Fitting a Nanobody to a Greasy Helix and Strand on an EthD Family Reductase

The target is an EthD family reductase from a Syntrophomonadaceae bacterium, and the binder is a nanobody, a single antibody domain that makes contact mainly through three loops, CDR1 to CDR3. The chosen site poses a chemical problem. Its helical part offers oily V72, F76 and L79, its strands add I95, I96 and I98, and a loop supplies T93 and P94. Acidic E68 and E69 lie close to this oily surface. A binder must cover the grease without stranding polar groups, and decide what to do about the acids.

Target sequence: MVKIGSFYPNGEGATFDMKYYCEVYVPLLREWFGEALKKVVVDQGIYGGEPDAPPFFRAMGQFYFDTEEEGVSAYFSNLSKMAVERPNFTNITPIIQISQVIVEE

Starting binder sequence: QVQLQESGGGLVQPGGSLRLSCAASGSSVSNNFLGWYRQPPGKQREWVATITTSGLKVYADSVKGRFAISRDNAKNTVYLQMNDLKPEDTAVYYCNAVNSKGPSWGQGTQVTVSS

The two are predicted to dock like this:
Amino acid sequence: MVKIGSFYPNGEGATFDMKYYCEVYVPLLREWFGEALKKVVVDQGIYGGEPDAPPFFRAMGQFYFDTEEEGVSAYFSNLSKMAVERPNFTNITPIIQISQVIVEE
Amino acid sequence: QVQLQESGGGLVQPGGSLRLSCAASGSSVSNNFLGWYRQPPGKQREWVATITTSGLKVYADSVKGRFAISRDNAKNTVYLQMNDLKPEDTAVYYCNAVNSKGPSWGQGTQVTVSS
Repeated sequence: MVKIGSFYPNGEGATFDMKYYCEVYVPLLREWFGEALKKVVVDQGIYGGEPDAPPFFRAMGQFYFDTEEEGVSAYFSNLSKMAVERPNFTNITPIIQISQVIVEE
Repeated sequence: QVQLQESGGGLVQPGGSLRLSCAASGSSVSNNFLGWYRQPPGKQREWVATITTSGLKVYADSVKGRFAISRDNAKNTVYLQMNDLKPEDTAVYYCNAVNSKGPSWGQGTQVTVSS
């Protein structure tokens, strides 16, 4: 199982519309990625690594696929669509990482 | 900042071949996913192929078996070998380089497949 993670760094002037992300953007990703997309986890940042520290990421979107090939195909074939939608929910450029899931319980 | 420049486009007859090159400058692309996209006349840009940092190659269904993507990290370059070209392959071809901070795009090179 492979995961594509979108990590939205926190910072001065950063904005992120979590409601739009969850109610509009994630459903679009489900449509575009189709049956290849197996699981979605969306996280809202609460704290950083210390008490009272602001979170390092405002938000994280985690998108799961059975194989690297399926994840890479789904992501890169929809790269332009995702770029068009991004300004509708954030001014943050996400950090993208493709990861192999080693443990899932 | 990565700057990308495509080359190798041109006019070719159906069934012919072309090799596209995309040279990167400004920084190394060895840690980037590299890809090719195309924009046919009057249509939206569409994905063609991607090569990952580990060398995994993935293709759109419309080009599987005819196109081959490759990279040469020492030359900071990505290639697209296009064989058995068809009129529907006529498009402006763009390369891109994607790292954790997002994509960089080339300016495009025209490929025309016509008798």

Residues are numbered sequentially along each chain, not by an antibody scheme. At the start, the binder's F33 in CDR1 rests on target F76 and I98. In CDR2, T50 and T52 touch V72, L56 covers E68 and E69, and V58 meets V72 and S73. In CDR3, V98 contacts F76, while the backbone of S100 hydrogen-bonds with the backbone of I96. Framework residues Y37, W47 and W105 also contribute.

All structures are modelled, and every effect on binding is a computed estimate, not a laboratory result. Whether any of these designs really binds is unknown. Each round tests one or more mutations against the reference, meaning the best design so far.

Round 1. Entry for V58F + K101H: relative to the reference, predicted binding deteriorates sharply. V58, in CDR2, sits against target V72 and S73; F58 trades S73 for E68 and E69. In CDR3, K101 only grazes T93 and P94, whereas H101 reaches I95. Contacts from T52 to V72 and L56 to E68 disappear. Perhaps the larger F58 crowds its CDR2 neighbors, but the pair cannot be separated. The reference stays.

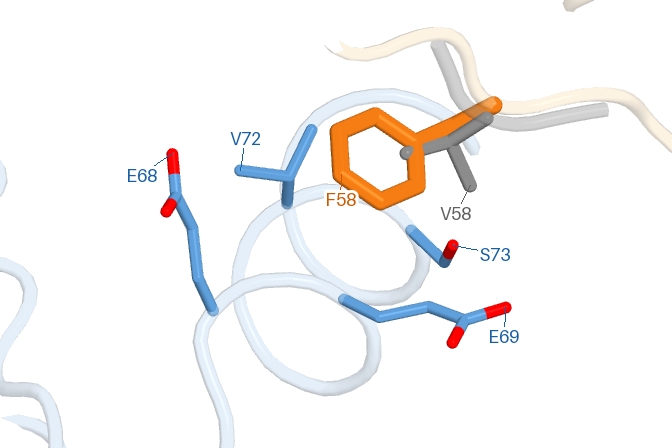
V58F in close-up, with the old side chain gray, the new one orange, and target residues E68, E69, V72 and S73 blue. These views use one predicted model apiece and draw its polar contacts as dashes; the text goes by what most predictions agree on, which may be fewer bonds.

Round 2. As a result of F33L + T52I, predicted affinity decreases greatly. F33 in CDR1 covers target F76 and I98, and T52 in CDR2 touches V72. Neither replacement settles into a reliable modelled position, so their new contacts cannot be described. Losing the aromatic ring at 33 may contribute, though the two mutations are not tested apart. The starting design remains the reference.

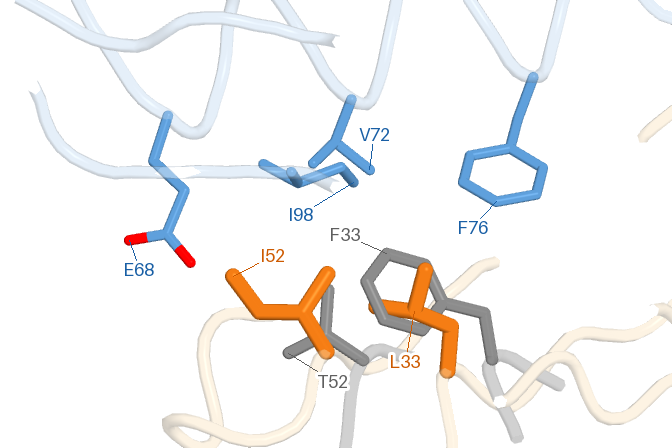
F33L and T52I in close-up, with target residues E68, V72, F76 and I98.

Round 3. For the S54K + V98F variant, the predicted strength of binding grows. S54, in CDR2, barely reaches E68, and K54 makes no lasting contact with the target. In CDR3, V98 touches only F76, while F98 spreads over Y75, F76, L79 and I96. T52 loses V72. The broad aromatic side chain probably suits this oily patch, though K54 has not been tested alone. Both mutations carry forward into the new reference.

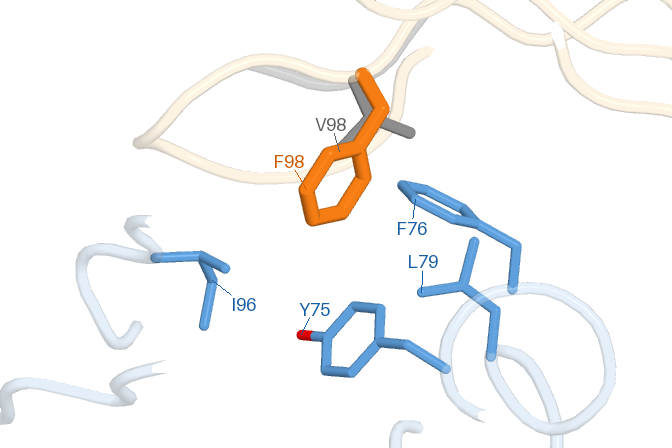
V98F in close-up, with target residues Y75, F76, L79 and I96.

Round 4. If P103Y is tested, the prediction is that it should come out about level with the reference. P103 lies in CDR3 against target L79, and Y103 rests on the same leucine. Proline and tyrosine can both offer nonpolar surface there, which may be why the exchange is neutral. The reference keeps P103.

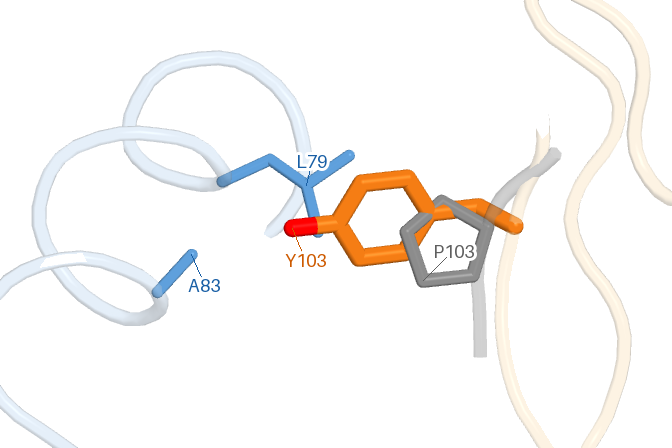
P103Y in close-up, with target residues L79 and A83.

Round 5. The T52R + F98R variant's predicted binding falls far below the reference's. T52 only brushes E68 and V72, whereas F98 covers Y75, F76, L79 and I96. Neither arginine has a dependable modelled position. A positive charge is a poor substitute for an aromatic ring on an oily patch, a likely reason for at least part of the loss. R52's share is unknown, and the reference is unchanged.

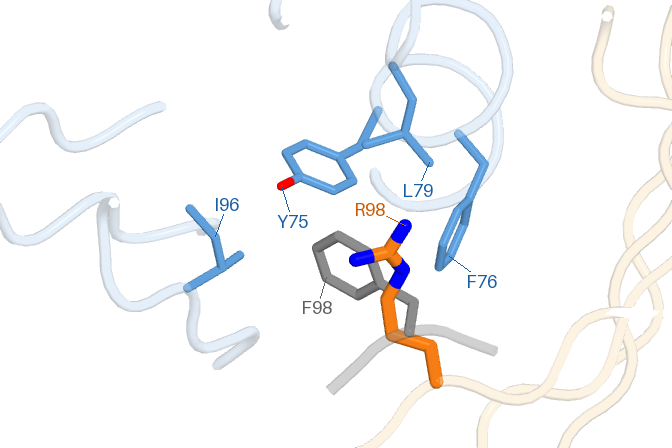
F98R in close-up, with target residues Y75, F76, L79 and I96.

Round 6. The binder bearing L56M + F98L is predicted to engage the target much less tightly than the reference does. In CDR2, M56 adds E69 and V72 to the E68 contact that L56 already makes. In CDR3, L98 keeps F76 but gives up Y75, L79 and I96. The smaller, nonaromatic L98 plausibly leaves oily surface uncovered, although M56 may also play a part. Neither mutation is kept.

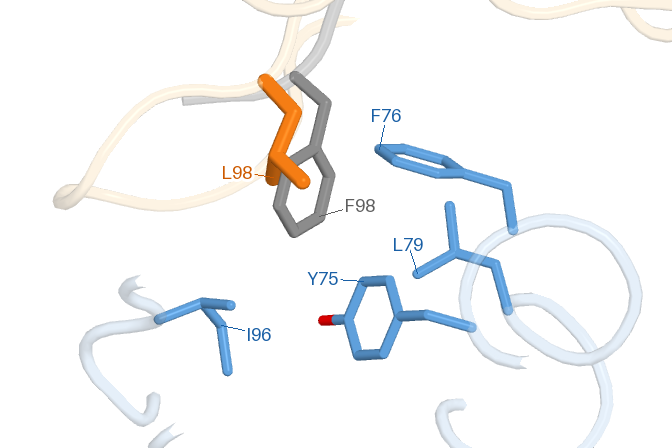
F98L in close-up, with target residues Y75, F76, L79 and I96.

Round 7. Entry for F33V + F98E: relative to the reference, predicted binding deteriorates by a large margin. V33 keeps F76 but loses I98. E98 also keeps F76, without the Y75, L79 and I96 contacts of F98. T52 gains V72 as V58 loses it. Placing a negative charge among oily side chains is probably costly, but shrinking residue 33 could hurt too. The reference stands.

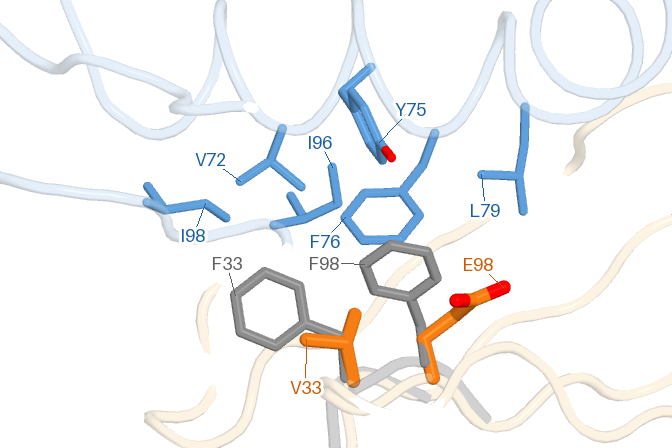
F98E and F33V in close-up, with target residues V72, Y75, F76, L79, I96 and I98.

Round 8. As a result of P103R, predicted affinity decreases greatly. P103 rests on target L79 from CDR3; R103 has no trustworthy modelled placement. This is a single mutation, so the loss belongs to it. A charged arginine is likely a poor partner for leucine, whereas the tyrosine of round 4 could keep that contact. P103 stays in the reference.

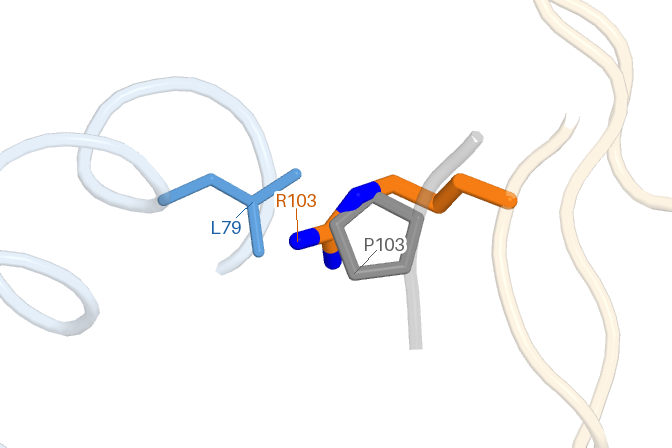
P103R in close-up, with target residue L79.

Round 9. For the N96V + K101T variant, the predicted strength of binding shrinks. Both positions are in CDR3. N96 has only a marginal contact with L79, and V96 has no stable one. K101 grazes T93; T101 lightly touches T93, P94 and I95. Meanwhile, the unmutated F98 loses Y75 and I96. That weaker aromatic coverage may explain the drop, but not which mutation causes it. Neither is adopted.

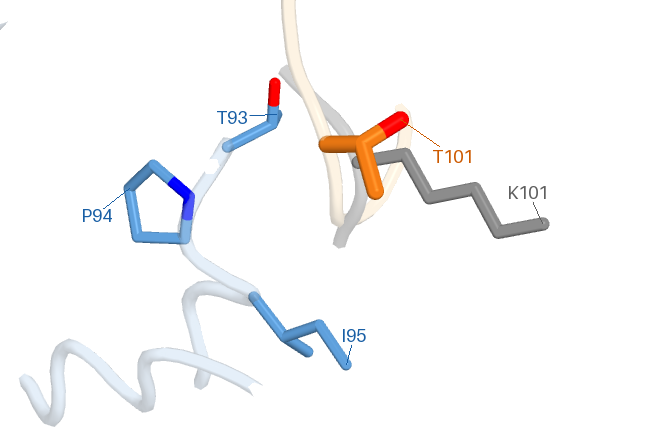
K101T in close-up, with target residues T93, P94 and I95.

Round 10. If F33Y + L56F is tested, the prediction is that it should come out behind the reference. Y33 in CDR1 holds the same target residues as F33, F76 and I98. In CDR2, F56 keeps L56's contact with E68 and adds E69. The contacts alone do not explain the loss, since none is seen to vanish. The reference retains F33 and L56.

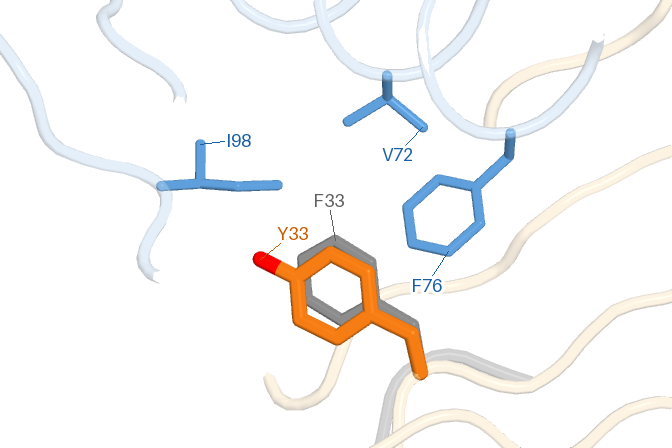
F33Y in close-up, with target residues V72, F76 and I98.

Round 11. The F33Y + T52K variant's predicted binding underperforms the reference's. Y33 retains F76 and I98 and adds V72. K52 turns a faint touch on E68 into a salt bridge, a pairing of opposite charges. L56 gains V72, but V58 loses it. The new charge pair evidently does not secure a net gain in the prediction, and the contacts do not show why. Both mutations are set aside.

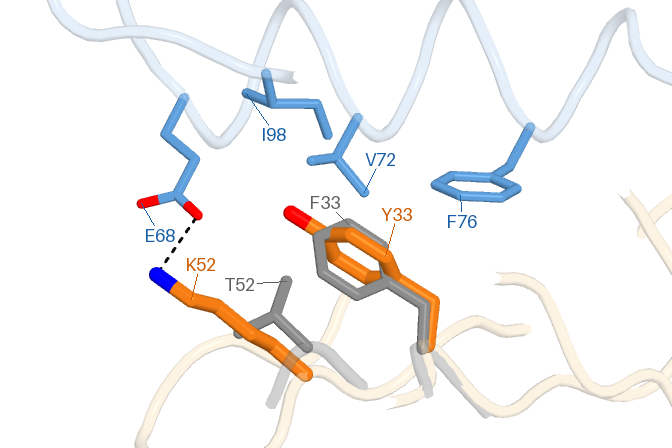
F33Y and T52K in close-up, with target residues E68, V72, F76 and I98.

Round 12. The binder bearing F98M is predicted to engage the target less tightly than the reference does. M98 still meets F76, but no longer covers Y75, L79 or I96 as F98 does. Here the mutation stands alone, so the loss can be assigned to it. Methionine is oily but lacks an aromatic ring, which may be why it covers this patch less well. F98 remains.

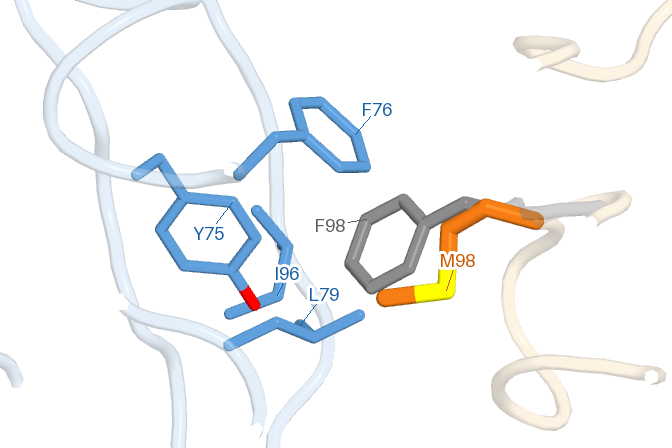
F98M in close-up, with target residues Y75, F76, L79 and I96.

Round 13. Entry for T50L: relative to the reference, predicted binding deteriorates. T50 and L50 both sit in CDR2 against target V72 and F76, so the direct contacts persist. Nearby, however, V58 loses V72 and F98 loses Y75. The bulkier leucine may disturb its neighbors, making extra oiliness here a poor bargain. T50 is retained.

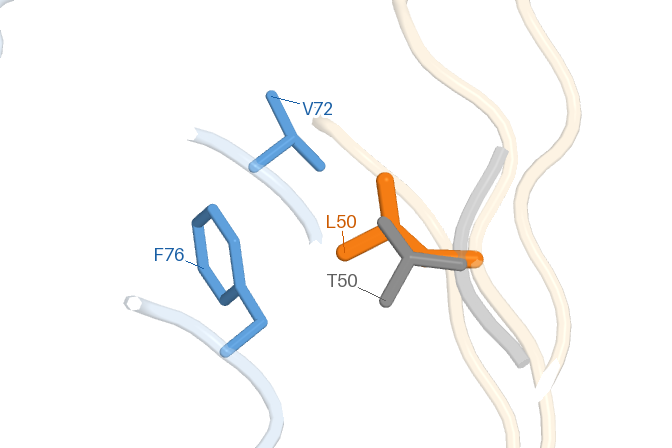
T50L in close-up, with target residues V72 and F76.

Round 14. As a result of L56I + F98P, predicted affinity decreases greatly. L56 touches E68, and F98 covers Y75, F76, L79 and I96. Neither I56 nor P98 has a reliable modelled position. Proline cannot supply the aromatic surface of F98, a probable part of the problem, but the contribution of I56 is unresolved. The reference is not replaced.

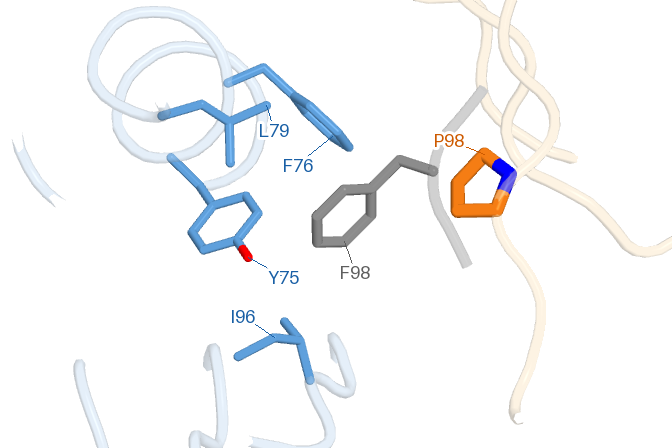
F98P in close-up, with target residues Y75, F76, L79 and I96.

Round 15. For the F33L + V58K variant, the predicted strength of binding shrinks greatly. F33 covers F76 and I98, while V58 sits against E69 and V72. The model places neither L33 nor K58 with confidence. K58 brings positive charge near an acid, but also replaces an oily side chain beside V72. Since both positions change, the loss cannot be divided between them. F33 and V58 remain.

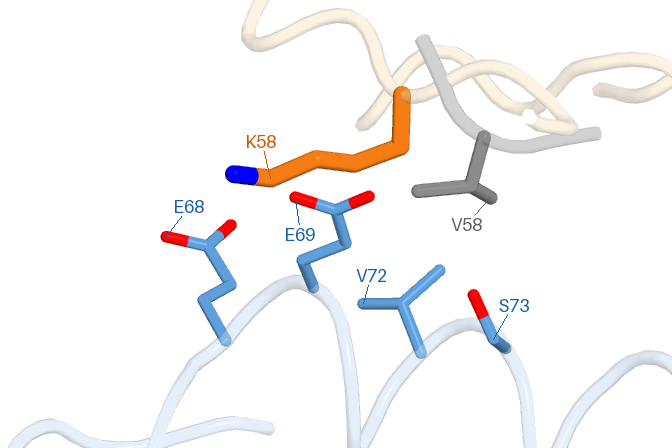
V58K in close-up, with target residues E68, E69, V72 and S73.

Round 16. If F33Y is tested, the prediction is that it should come out ahead of the reference. Y33 keeps F33's contacts with F76 and I98 and adds a hydrogen bond to E68. Tyrosine probably succeeds by retaining the ring while giving the acid a polar partner. Rounds 10 and 11 used the same reference, so their losses point to the added L56F and T52K. Y33 joins the reference.

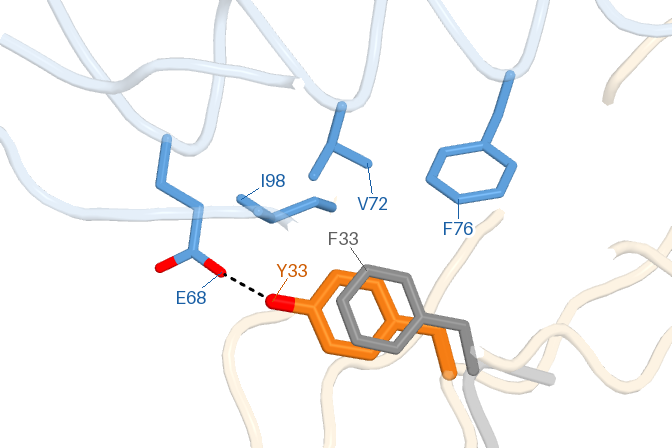
F33Y in close-up, with target residues E68, V72, F76 and I98.

Round 17. The K101Y + P103Y variant's predicted binding outperforms the reference's. K101 barely meets T93 and P94, whereas Y101 rests on I95. Y103 keeps P103's contact with L79. The S100 side chain gains a hydrogen bond to the backbone of I96, while W105 loses L79. Aromatic Y101 may suit I95 better than charged lysine does; P103Y alone was neutral in round 4, but on an earlier reference. Both mutations are carried forward.

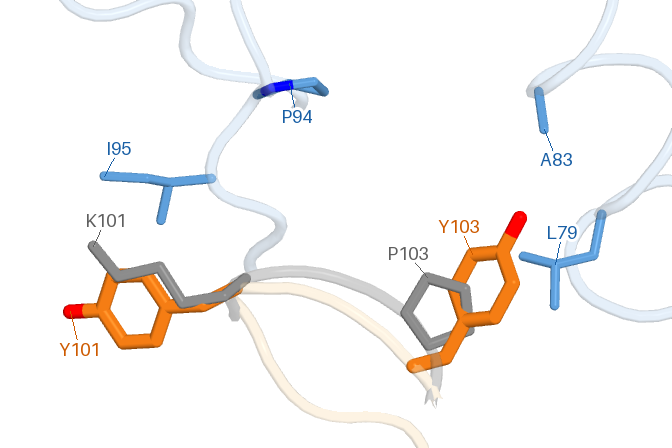
K101Y and P103Y in close-up, with target residues L79, A83, P94 and I95.

The overall best design is the round 17 binder, carrying F33Y, S54K, V98F, K101Y and P103Y. Its predicted binding is far stronger than that of the start.

Final binder sequence: QVQLQESGGGLVQPGGSLRLSCAASGSSVSNNYLGWYRQPPGKQREWVATITTKGLKVYADSVKGRFAISRDNAKNTVYLQMNDLKPEDTAVYYCNAFNSYGYSWGQGTQVTVSS

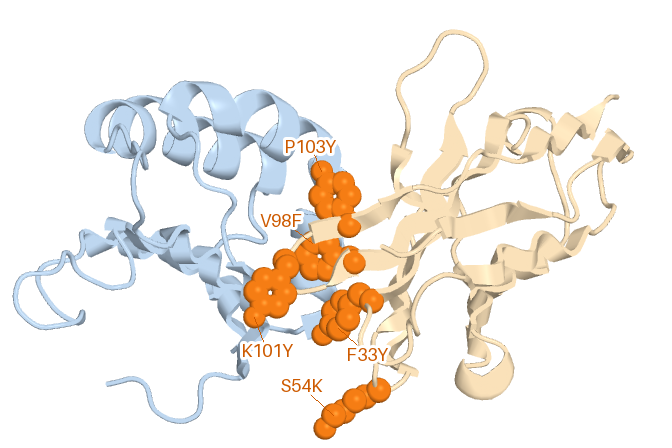
The whole final complex, with the target pale blue, the binder pale orange, and the side chains that differ from the start shown as orange spheres.

What the predictions favor is broad aromatic coverage of the grease, with polar groups placed selectively. Binder position 98 wants phenylalanine, which spans Y75, F76, L79 and I96. Methionine alone is worse there; leucine, glutamate, arginine and proline all appear in losing pairs. Position 33 wants tyrosine, whose ring covers F76 and I98 while it hydrogen-bonds to E68. Leucine and valine there occur only in losing combinations.

In CDR2, compact T50 is favored over leucine. Keeping L56 and T52 is also favored: phenylalanine at 56 and lysine at 52 each appear to erase the gain from Y33, even though K52 pairs with E68. Valine is the safest choice at 58, since phenylalanine and lysine were tried only in losing pairs.

Along CDR3, position 103 accepts proline or tyrosine against L79, but arginine should be avoided. Tyrosine at 101 looks promising beside I95, with its separate effect still unproven. S100, Y37 and W47 also support the modelled interface, but were never varied. The lesson is to match the oily surface first, and to add a polar or charged group only where it does not cost that fit.